# Fitting an antibody to ferredoxin

This site on ferredoxin poses a mixed chemical problem. Valines, prolines and cysteines, which offer mostly nonpolar surface, lie among acidic side chains that are costly to strip of water. A binder must accommodate both.

Target sequence: MTLKINELCVNCDVCEPACPNQAISMGETIYVIDPARCTECVGHFDEAQCVVVCPVECIDPDPAIPETHDQLLAKLMQLQRDHPELYEQEPPAP

Starting antibody Fv: VH: QVQLQQSGPRLVRPSQTLSLTCAISGDSITSGNYYWSWIRQSPSRGLEWLGRTTVFPNPKNEYAVSVKSRITVNPDTSRNQFTLQLNSVTPEDTALYYCARLLFSVRTVGFEYWGQGTLVTVSS VL: QSALTQPASVSGSPGQSITISCTGTSSDVGINNVVTWYQQHPDKAPKVLLYYVSNRPSGVSSRFSGSKSGNTASLTISGLQAEDQADYHCSSYVKGLGIVFGGGTKLTVL

Modelled complex:
């Protein structure tokens, strides 16, 4: 599932650099996650890193956007094709 | 065991640039999602966070508002170290400077590992 | 003027309990539990005592405990020992400013 940041966000900006796909940016009042870029860290980490670093636990799965592991891997492969500069220092996805 | 070793000059003249280096051992500057930070301490202001850098996966710097116009923190992944540059120093910048690894995790925020400290004096 | 207010000094005798306060606002200490306590002995770097108001890391004595009420976090040291004589700092995350430290409290063990 795509992840979503809720209103408990304290705007500490530690989740943005934790995202390997640049899916997180400052919205109008709190940080927001772009579902087109969020892979739940499949292909990079065993756990979603934005969730791991959030001190106030304000980042949860969005049940309205279900995605399988294979769909998330395919999304990562597409992101690597579309944004090669972002992934220059990384091994290719499996 | 993670260790942070500081180096750099201890005396800086006013208007010059203060430059310090923090070398990391027992960990990689790119490992985990850690925030490599600079903090200073003086009798008049106590502990003061200056800025942080993180490198992997998405590089980002953040600076304290009080020094944002004068500060740069640069990671050097090839040497496993990071630096502080503070431009246009005045005697007000005289302090004990620390580097530290900042941890952000679920219900855990704090500076876990600290360098040995470098007392920097800004004087003519 | 740190955003977090601590008493400048406190004192106690061996075996007593003492409490150090850290007062912020309803916009930081009052709204979230991102409060960290550090102990600093002379000529040493600070060391974490408590994360998230009350969570003790491995190796920190159970004599150290923390709580929060309203806009004030508190560090309590029970069974005071000579080795507890040190400076104590709180920190919190302040929206818009980042990590902010209190002014520090010097504890003297009599």
């Amino acid at each position: 599932m795509t992840l979503k940041i809720n209103e408990l966000c304290v705007n500490c900006d530690v989740c943005e650099p934790a995202c390997p796909n640049q899916a997180i940016s400052m919205g109008e009042t709190i940080y927001v996650i772009d579902p087109a870029r969020c892979t739940e860290c499949v292909g990079h980490f065993d756990e979603a890193q934005c969730v791991v670093v959030c001190p106030v636990e304000c980042i949860d799965p969005d049940p309205a956007i279900p995605e399988t592991h294979d769909q998330l891997l395919a999304k990562l492969m597409q992101l690597q094709r579309d944004h090669p500069e972002l992934y220059e220092q990384e091994p290719p996805a499996p | 065991q993670v260790q942070l070793q500081q180096s750099g000059p201890r005396l800086v003249r006013p208007s010059q640039t203060l430059s310090l280096t923090c070398a990391i051992s027992g960990d990689s500057i790119t490992s985990g999602n850690y925030y490599w930070s600079w903090i200073r301490q003086s009798p008049s202001r106590g502990l003061e966070w200056l800025g942080r850098t993180t490198v992997f996966p998405n590089p980002k710097n953040e600076y304290a508002v009080s020094v944002k116009s004068r500060i740069t923190v640069n990671p050097d992944t090839s040497r496993n170290q990071f630096t502080l540059q503070l431009n246009s120093v005045t005697p007000e910048d005289t302090a004990l400077y620390y580097c530290a690894r900042l941890l952000f995790s679920v219900r855990t925020v704090g500076f876990e590992y600290w360098g040995q400290g470098t007392l920097v004096t800004v004087s003519s | 003027q740190s955003a977090l207010t601590q008493p400048a000094s406190v004192s106690g005798s061996p075996g007593q309990s003492i409490t150090i306060s850290c007062t912020g606002t309803s916009s930081d200490v009052g709204i979230n539990n991102v409060v960290t306590w550090y102990q600093q002995h002379p000529d040493k770097a600070p060391k974490v005592l408590l994360y998230y108001v009350s969570n003790r890391p491995s190796g920190v004595s159970s004599r150290f405990s923390g709580s929060k009420s309203g806009n004030t976090a508190s560090l309590t040291i029970s069974g005071l020992q000579a080795e507890d004589q040190a400076d104590y700092h709180c920190s919190s995350y302040v929206k818009g400013l980042g990590i902010v430290f209190g002014g520090g409290t010097k504890l003297t063990v009599l």

All structures and effects on binding described here are computed, not measured. Antibody residues are marked HC (heavy chain) or LC (light chain) and numbered sequentially along each chain, and unmarked residues belong to ferredoxin. Each round compares a variant with the template, the best design so far.

## Round 1

HC Tyr35, in CDR-H1, rests against Val14 and hydrogen-bonds to its backbone. LC Tyr93, in CDR-L3, touches Val10 and Cys12. What follows from HC Tyr35→Lys together with LC Tyr93→Lys?

Result: The variant is expected to be a weaker binder, and its position on ferredoxin is uncertain. Both swaps bring charge to nonpolar contacts, a plausible cost, but their effects cannot be separated.

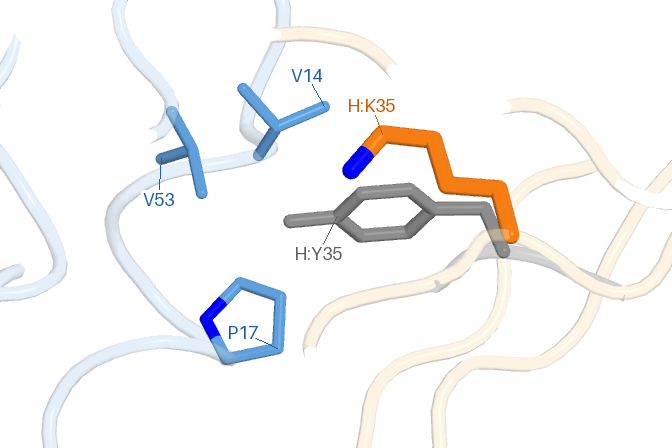
HC Tyr35→Lys is laid onto the template's pose, with the old side chain gray, the new one orange, and target Val14, Pro17 and Val53 blue. Here and below, any dashes link polar atoms that lie close in one sampled model; the description keeps to bonds found in a majority of the models.

## Round 2

LC Lys95, in CDR-L3, lies against Val10 and Asn11. How does LC Lys95→Met fare?

Result: A weaker binder is expected, with no reliable model of the complex. Methionine keeps a long, flexible chain, which suggests that the lost amino group matters.

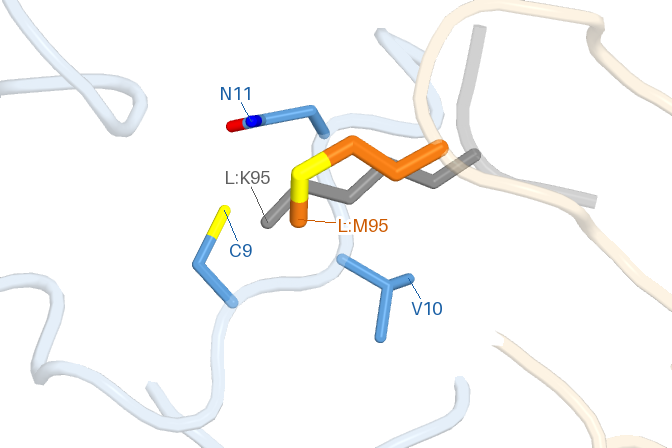
LC Lys95→Met is shown beside target Cys9, Val10 and Asn11.

## Round 3

HC Tyr35 packs and hydrogen-bonds at Val14, while LC Tyr52, in CDR-L2, only grazes Pro55 and Val56. What do HC Tyr35→Gln and LC Tyr52→Phe do together?

Result: The pair is expected to give a weaker binder, and its contacts are unresolved. Losing the ring against Val14 may matter more than losing a peripheral hydroxyl, though neither swap is tested alone.

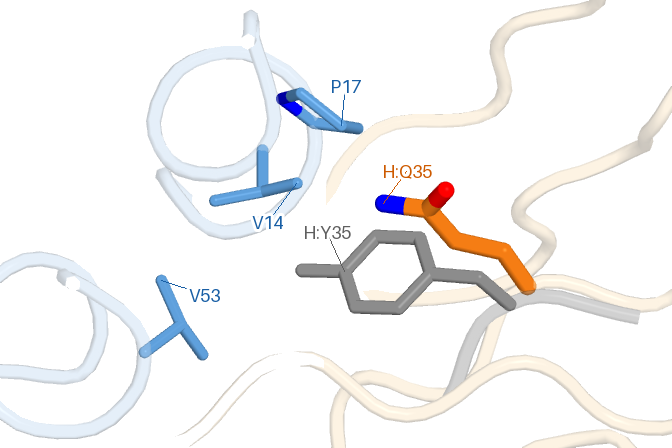
HC Tyr35→Gln appears with target Val14, Pro17 and Val53.

## Round 4

HC Asn33, in CDR-H1, touches Val53, and HC Arg52, in CDR-H2, hydrogen-bonds to the Cys12 backbone. What is the effect of HC Asn33→Phe with HC Arg52→Met?

Result: This design is expected to be a much weaker binder and cannot be placed reliably. Methionine cannot replace arginine's hydrogen bond, and phenylalanine adds considerable bulk. Either could be responsible.

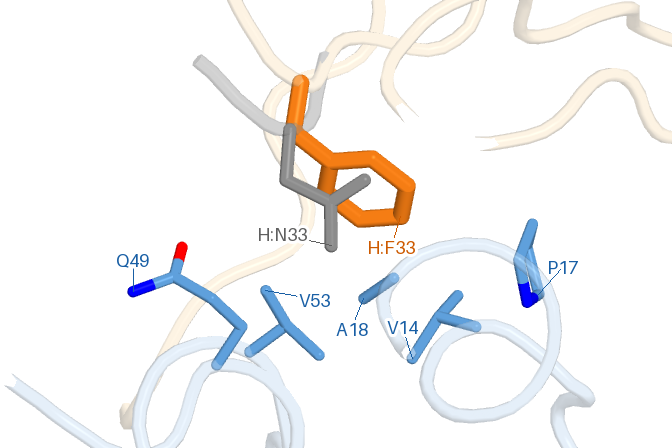
HC Asn33→Phe is drawn among target Val14, Pro17, Ala18, Gln49 and Val53.

## Round 5

HC Lys60, in CDR-H2, forms salt bridges with Asp13 and Glu16 and touches Pro17. LC Tyr52 brushes Pro55 and Val56. How do HC Lys60→His and LC Tyr52→Arg change things?

Result: The expectation is a weaker binder, with no dependable structure. Histidine is shorter than lysine and mostly neutral, so it probably serves the acidic pair poorly, although the LC swap may contribute.

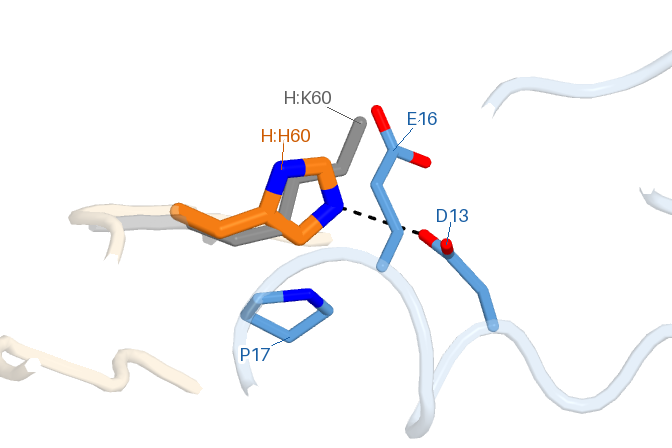
HC Lys60→His is shown near target Asp13, Glu16 and Pro17.

## Round 6

HC Asn58, in CDR-H2, sits against Pro17, shares a backbone hydrogen bond with it, and also hydrogen-bonds to Gln22. What happens with HC Asn58→Pro?

Result: A much weaker binder is expected, and no clear binding geometry emerges. Proline has no backbone NH to donate and no polar side chain, so it probably forfeits both bonds. It may also distort the loop.

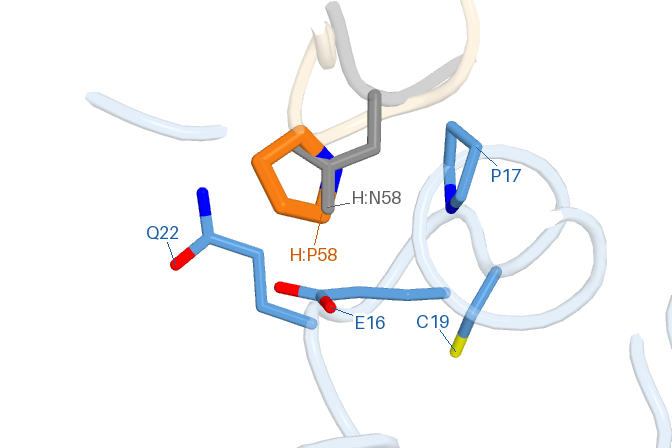
HC Asn58→Pro is laid onto the template's pose beside target Glu16, Pro17, Cys19 and Gln22.

## Round 7

HC Pro57, in CDR-H2, contacts Pro17, Ala18 and Pro20. HC Val106, in CDR-H3, touches Glu57 and shares a backbone hydrogen bond with Val52. What comes of HC Pro57→Leu plus HC Val106→Arg?

Result: The variant is expected to be a stronger binder, and both swaps enter the template. HC Arg106 keeps the backbone bond, packs against Val52 and forms a salt bridge with Glu47. HC Leu57 meets Ala18 and Phe45. The added charge pair and the nonpolar contact with Phe45 are both plausible contributors, but neither is isolated.

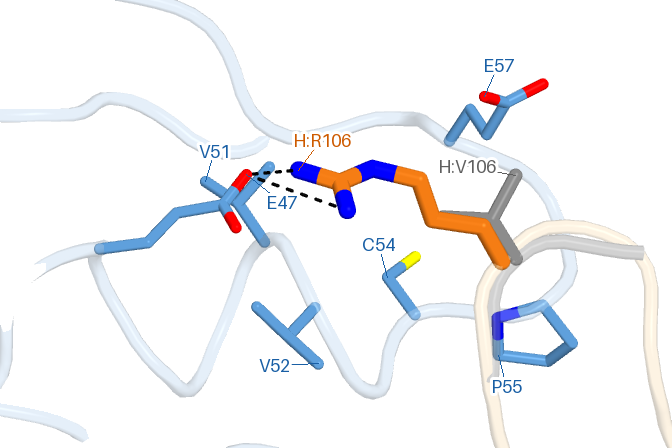
HC Val106→Arg appears with target Glu47, Val51, Val52, Cys54, Pro55 and Glu57.

## Round 8

HC Arg52 hydrogen-bonds to the Cys12 backbone. In this template, HC Asn58 rests on Pro17 and bonds to the backbones of Pro17 and Cys19. How does HC Arg52→Val with HC Asn58→Leu compare?

Result: It is expected to be a much weaker binder, with no trustworthy placement. Neither new side chain can hydrogen-bond, so target backbone groups may be left without partners. The cost of each swap is unknown.

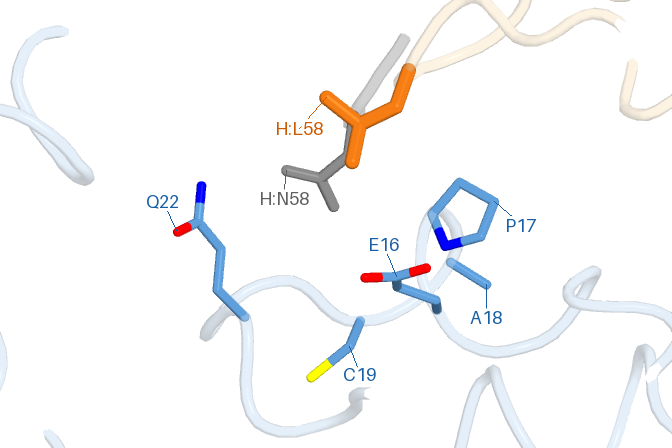
HC Asn58→Leu is drawn with target Glu16, Pro17, Ala18, Cys19 and Gln22.

## Round 9

LC Tyr93 lies against Val10 and Cys12. What does LC Tyr93→Ile do?

Result: Predicted binding is about the same, and the template keeps tyrosine. Isoleucine touches the same residues, suggesting that nonpolar coverage matters here more than the ring or its hydroxyl.

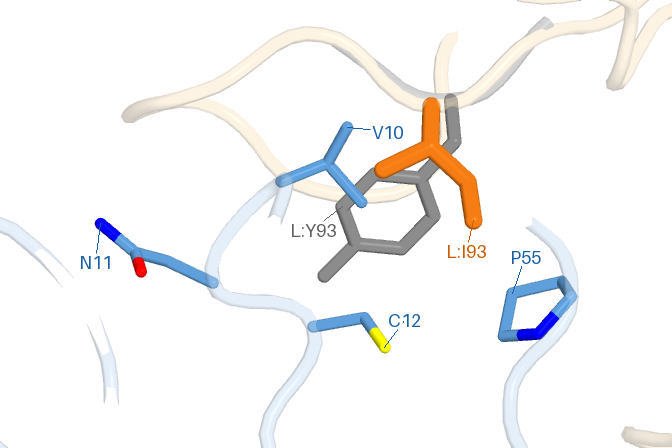
LC Tyr93→Ile is shown with target Val10, Asn11, Cys12 and Pro55.

## Round 10

HC Leu57 contacts Ala18 and Phe45. What follows from HC Leu57→Trp?

Result: A stronger binder is expected, and tryptophan joins the template. It leaves Ala18, keeps Phe45, and reaches Pro20, His44, Glu90 and Pro91. Its broad ring probably suits these proline and aromatic surfaces well enough to outweigh contacts lost elsewhere, including LC packing against Pro55 and Val56.

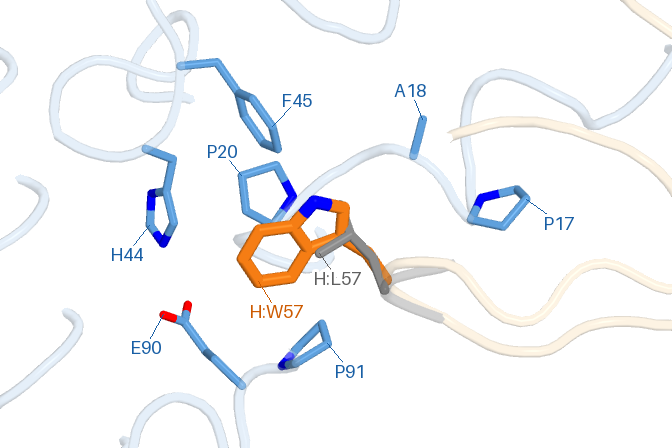
HC Leu57→Trp appears among target Pro17, Ala18, Pro20, His44, Phe45, Glu90 and Pro91.

## Round 11

HC Lys60 lies against Asp13 and forms salt bridges with it and Glu16. How does HC Lys60→Tyr fare?

Result: This swap is expected to make a much weaker binder, whose contacts cannot be assigned. A bulky, neutral ring is probably a poor substitute for a flexible cation beside two carboxylates.

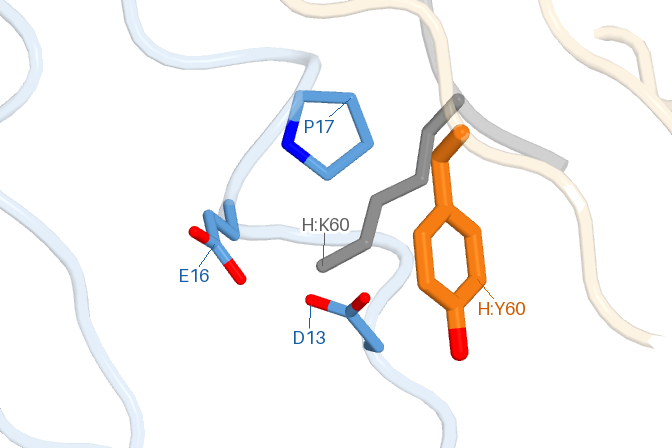
HC Lys60→Tyr is laid onto the template's pose near target Asp13, Glu16 and Pro17.

## Round 12

In CDR-H3, HC Phe104 covers Cys12, Val14 and Pro55. HC Arg106 pairs with Glu47, bonds to the Val52 backbone and touches Val52 and Glu57. What do HC Phe104→Leu and HC Arg106→Leu do together?

Result: The design is expected to be a much weaker binder, and its bound arrangement is uncertain. One swap shrinks a nonpolar side chain and the other removes a salt-bridging charge, so either or both may explain the drop.

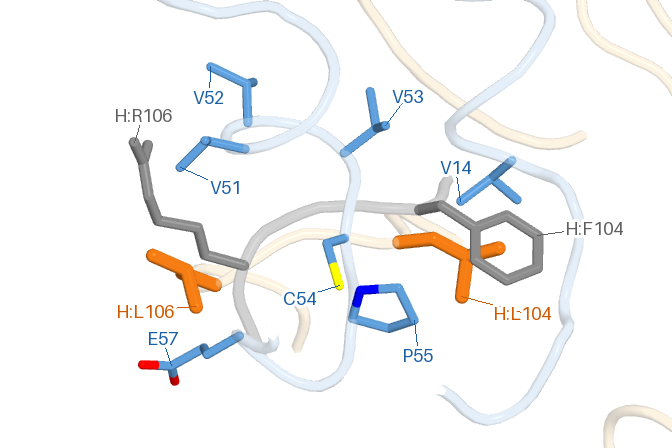
HC Phe104→Leu and HC Arg106→Leu are shown with target residues including Val14, Val52, Pro55 and Glu57.

## Round 13

LC Tyr93 still contacts Val10 and Cys12. What is the effect of LC Tyr93→Lys alone?

Result: A much weaker binder is expected, without a credible bound structure. Since isoleucine is tolerated here, the likely problem is placing a charge against a nonpolar patch.

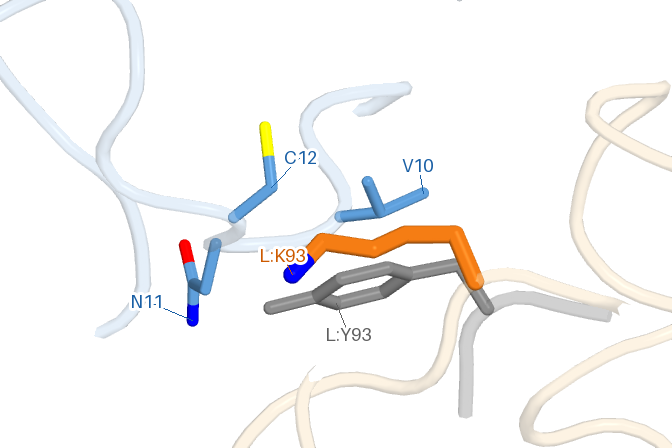
LC Tyr93→Lys is laid onto the template's pose beside target Val10, Asn11 and Cys12.

## Round 14

HC Asn33 touches Val53 and, in this template, hydrogen-bonds to Gln49. What happens with HC Asn33→Phe alone?

Result: The variant is expected to be a much weaker binder. The ring contacts Ala18 and Val53, but the Gln49 bond disappears. Nearby, HC Phe56 leaves Phe45 and HC Asn58 loses hydrogen bonds to the Pro17 and Cys19 backbones, although HC Trp57 gains a backbone bond to Pro17. The added bulk appears to disturb CDR-H2.

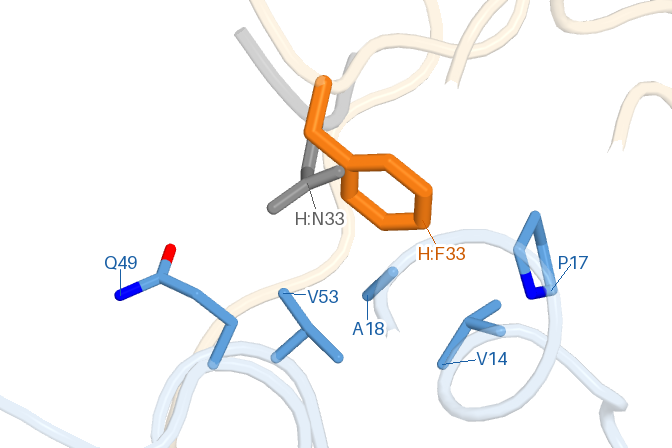
HC Asn33→Phe is drawn beside target Val14, Pro17, Ala18, Gln49 and Val53.

## Round 15

HC Lys60 pairs with both Asp13 and Glu16. How does HC Lys60→Arg compare?

Result: Arginine is expected to give a weaker binder. It keeps the Glu16 salt bridge and lies against Glu16 and Pro17, but loses Asp13. Positive charge alone seems insufficient, and lysine's compact tip may fit better.

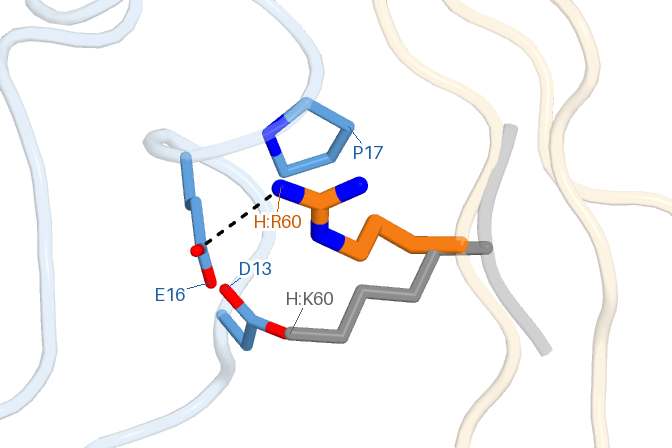
HC Lys60→Arg appears with target Asp13, Glu16 and Pro17.

## Round 16

HC Trp57 contacts Pro20, His44, Phe45, Glu90 and Pro91. LC Val34, in CDR-L1, now scarcely reaches Pro55 and Val56. What comes of HC Trp57→Tyr with LC Val34→Leu?

Result: This variant is expected to be a stronger binder, and both swaps are kept. HC Tyr57 trades His44 for Cys19 and adds a backbone hydrogen bond with Pro17, while the longer LC Leu34 settles against Pro55 and Val56. Either gain might offset the accompanying losses: the salt bridge from HC Lys60 to Asp13, and side-chain bonds from HC Asn58 to the target backbone.

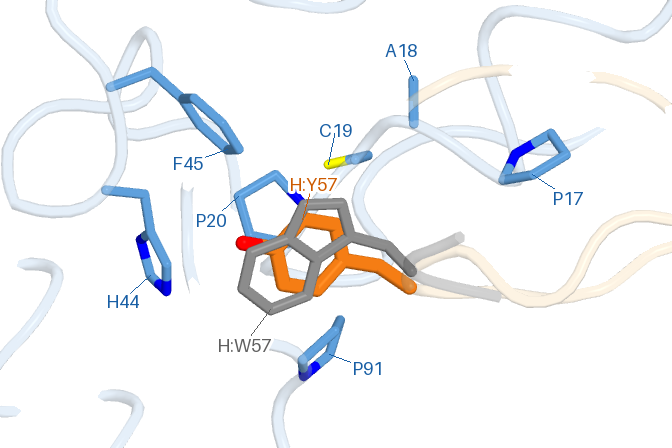
HC Trp57→Tyr is shown among target Pro17, Ala18, Cys19, Pro20, His44, Phe45 and Pro91.

## What this site asks of a binder

The best design of the series: VH: QVQLQQSGPRLVRPSQTLSLTCAISGDSITSGNYYWSWIRQSPSRGLEWLGRTTVFYNPKNEYAVSVKSRITVNPDTSRNQFTLQLNSVTPEDTALYYCARLLFSRRTVGFEYWGQGTLVTVSS VL: QSALTQPASVSGSPGQSITISCTGTSSDVGINNLVTWYQQHPDKAPKVLLYYVSNRPSGVSSRFSGSKSGNTASLTISGLQAEDQADYHCSSYVKGLGIVFGGGTKLTVL

It differs from the start by HC Pro57→Tyr, HC Val106→Arg and LC Val34→Leu. It is expected to be a much stronger binder than the start, though confidence in its modelled interface is moderate.

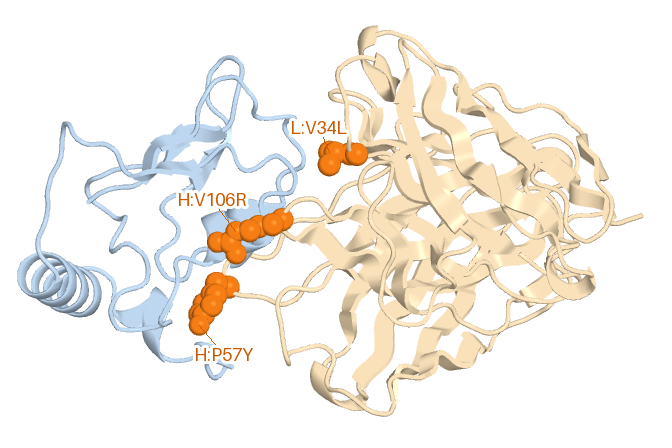
The final complex shows ferredoxin in pale blue and the antibody in pale orange, with side chains that differ from the start as orange spheres.

The predictions favor covering ferredoxin's nonpolar patches. That means an aromatic ring at HC 57 against Pro20 and Phe45, and tyrosine or isoleucine at LC 93 against Val10 and Cys12. HC Tyr35, HC Phe104 and LC Leu34 fit the same pattern around Val14 and Pro55, though their evidence comes from paired swaps.

They also favor positive charge facing the acids: lysine at HC 60 near Asp13 and Glu16, and probably arginine at HC 106 near Glu47. HC Arg107 pairs with Glu57 but is never varied. Hydrogen-bonding side chains appear to suit the exposed target backbone and nearby polar groups, as with HC Asn58, LC Lys95 and, less certainly, HC Arg52. HC 33 does better with small, polar asparagine than with phenylalanine.

The predictions argue against lysine at LC 93, methionine at LC 95, proline at HC 58, a bulky ring at HC 33 or HC 60, and even the conservative exchange of HC Lys60 for arginine.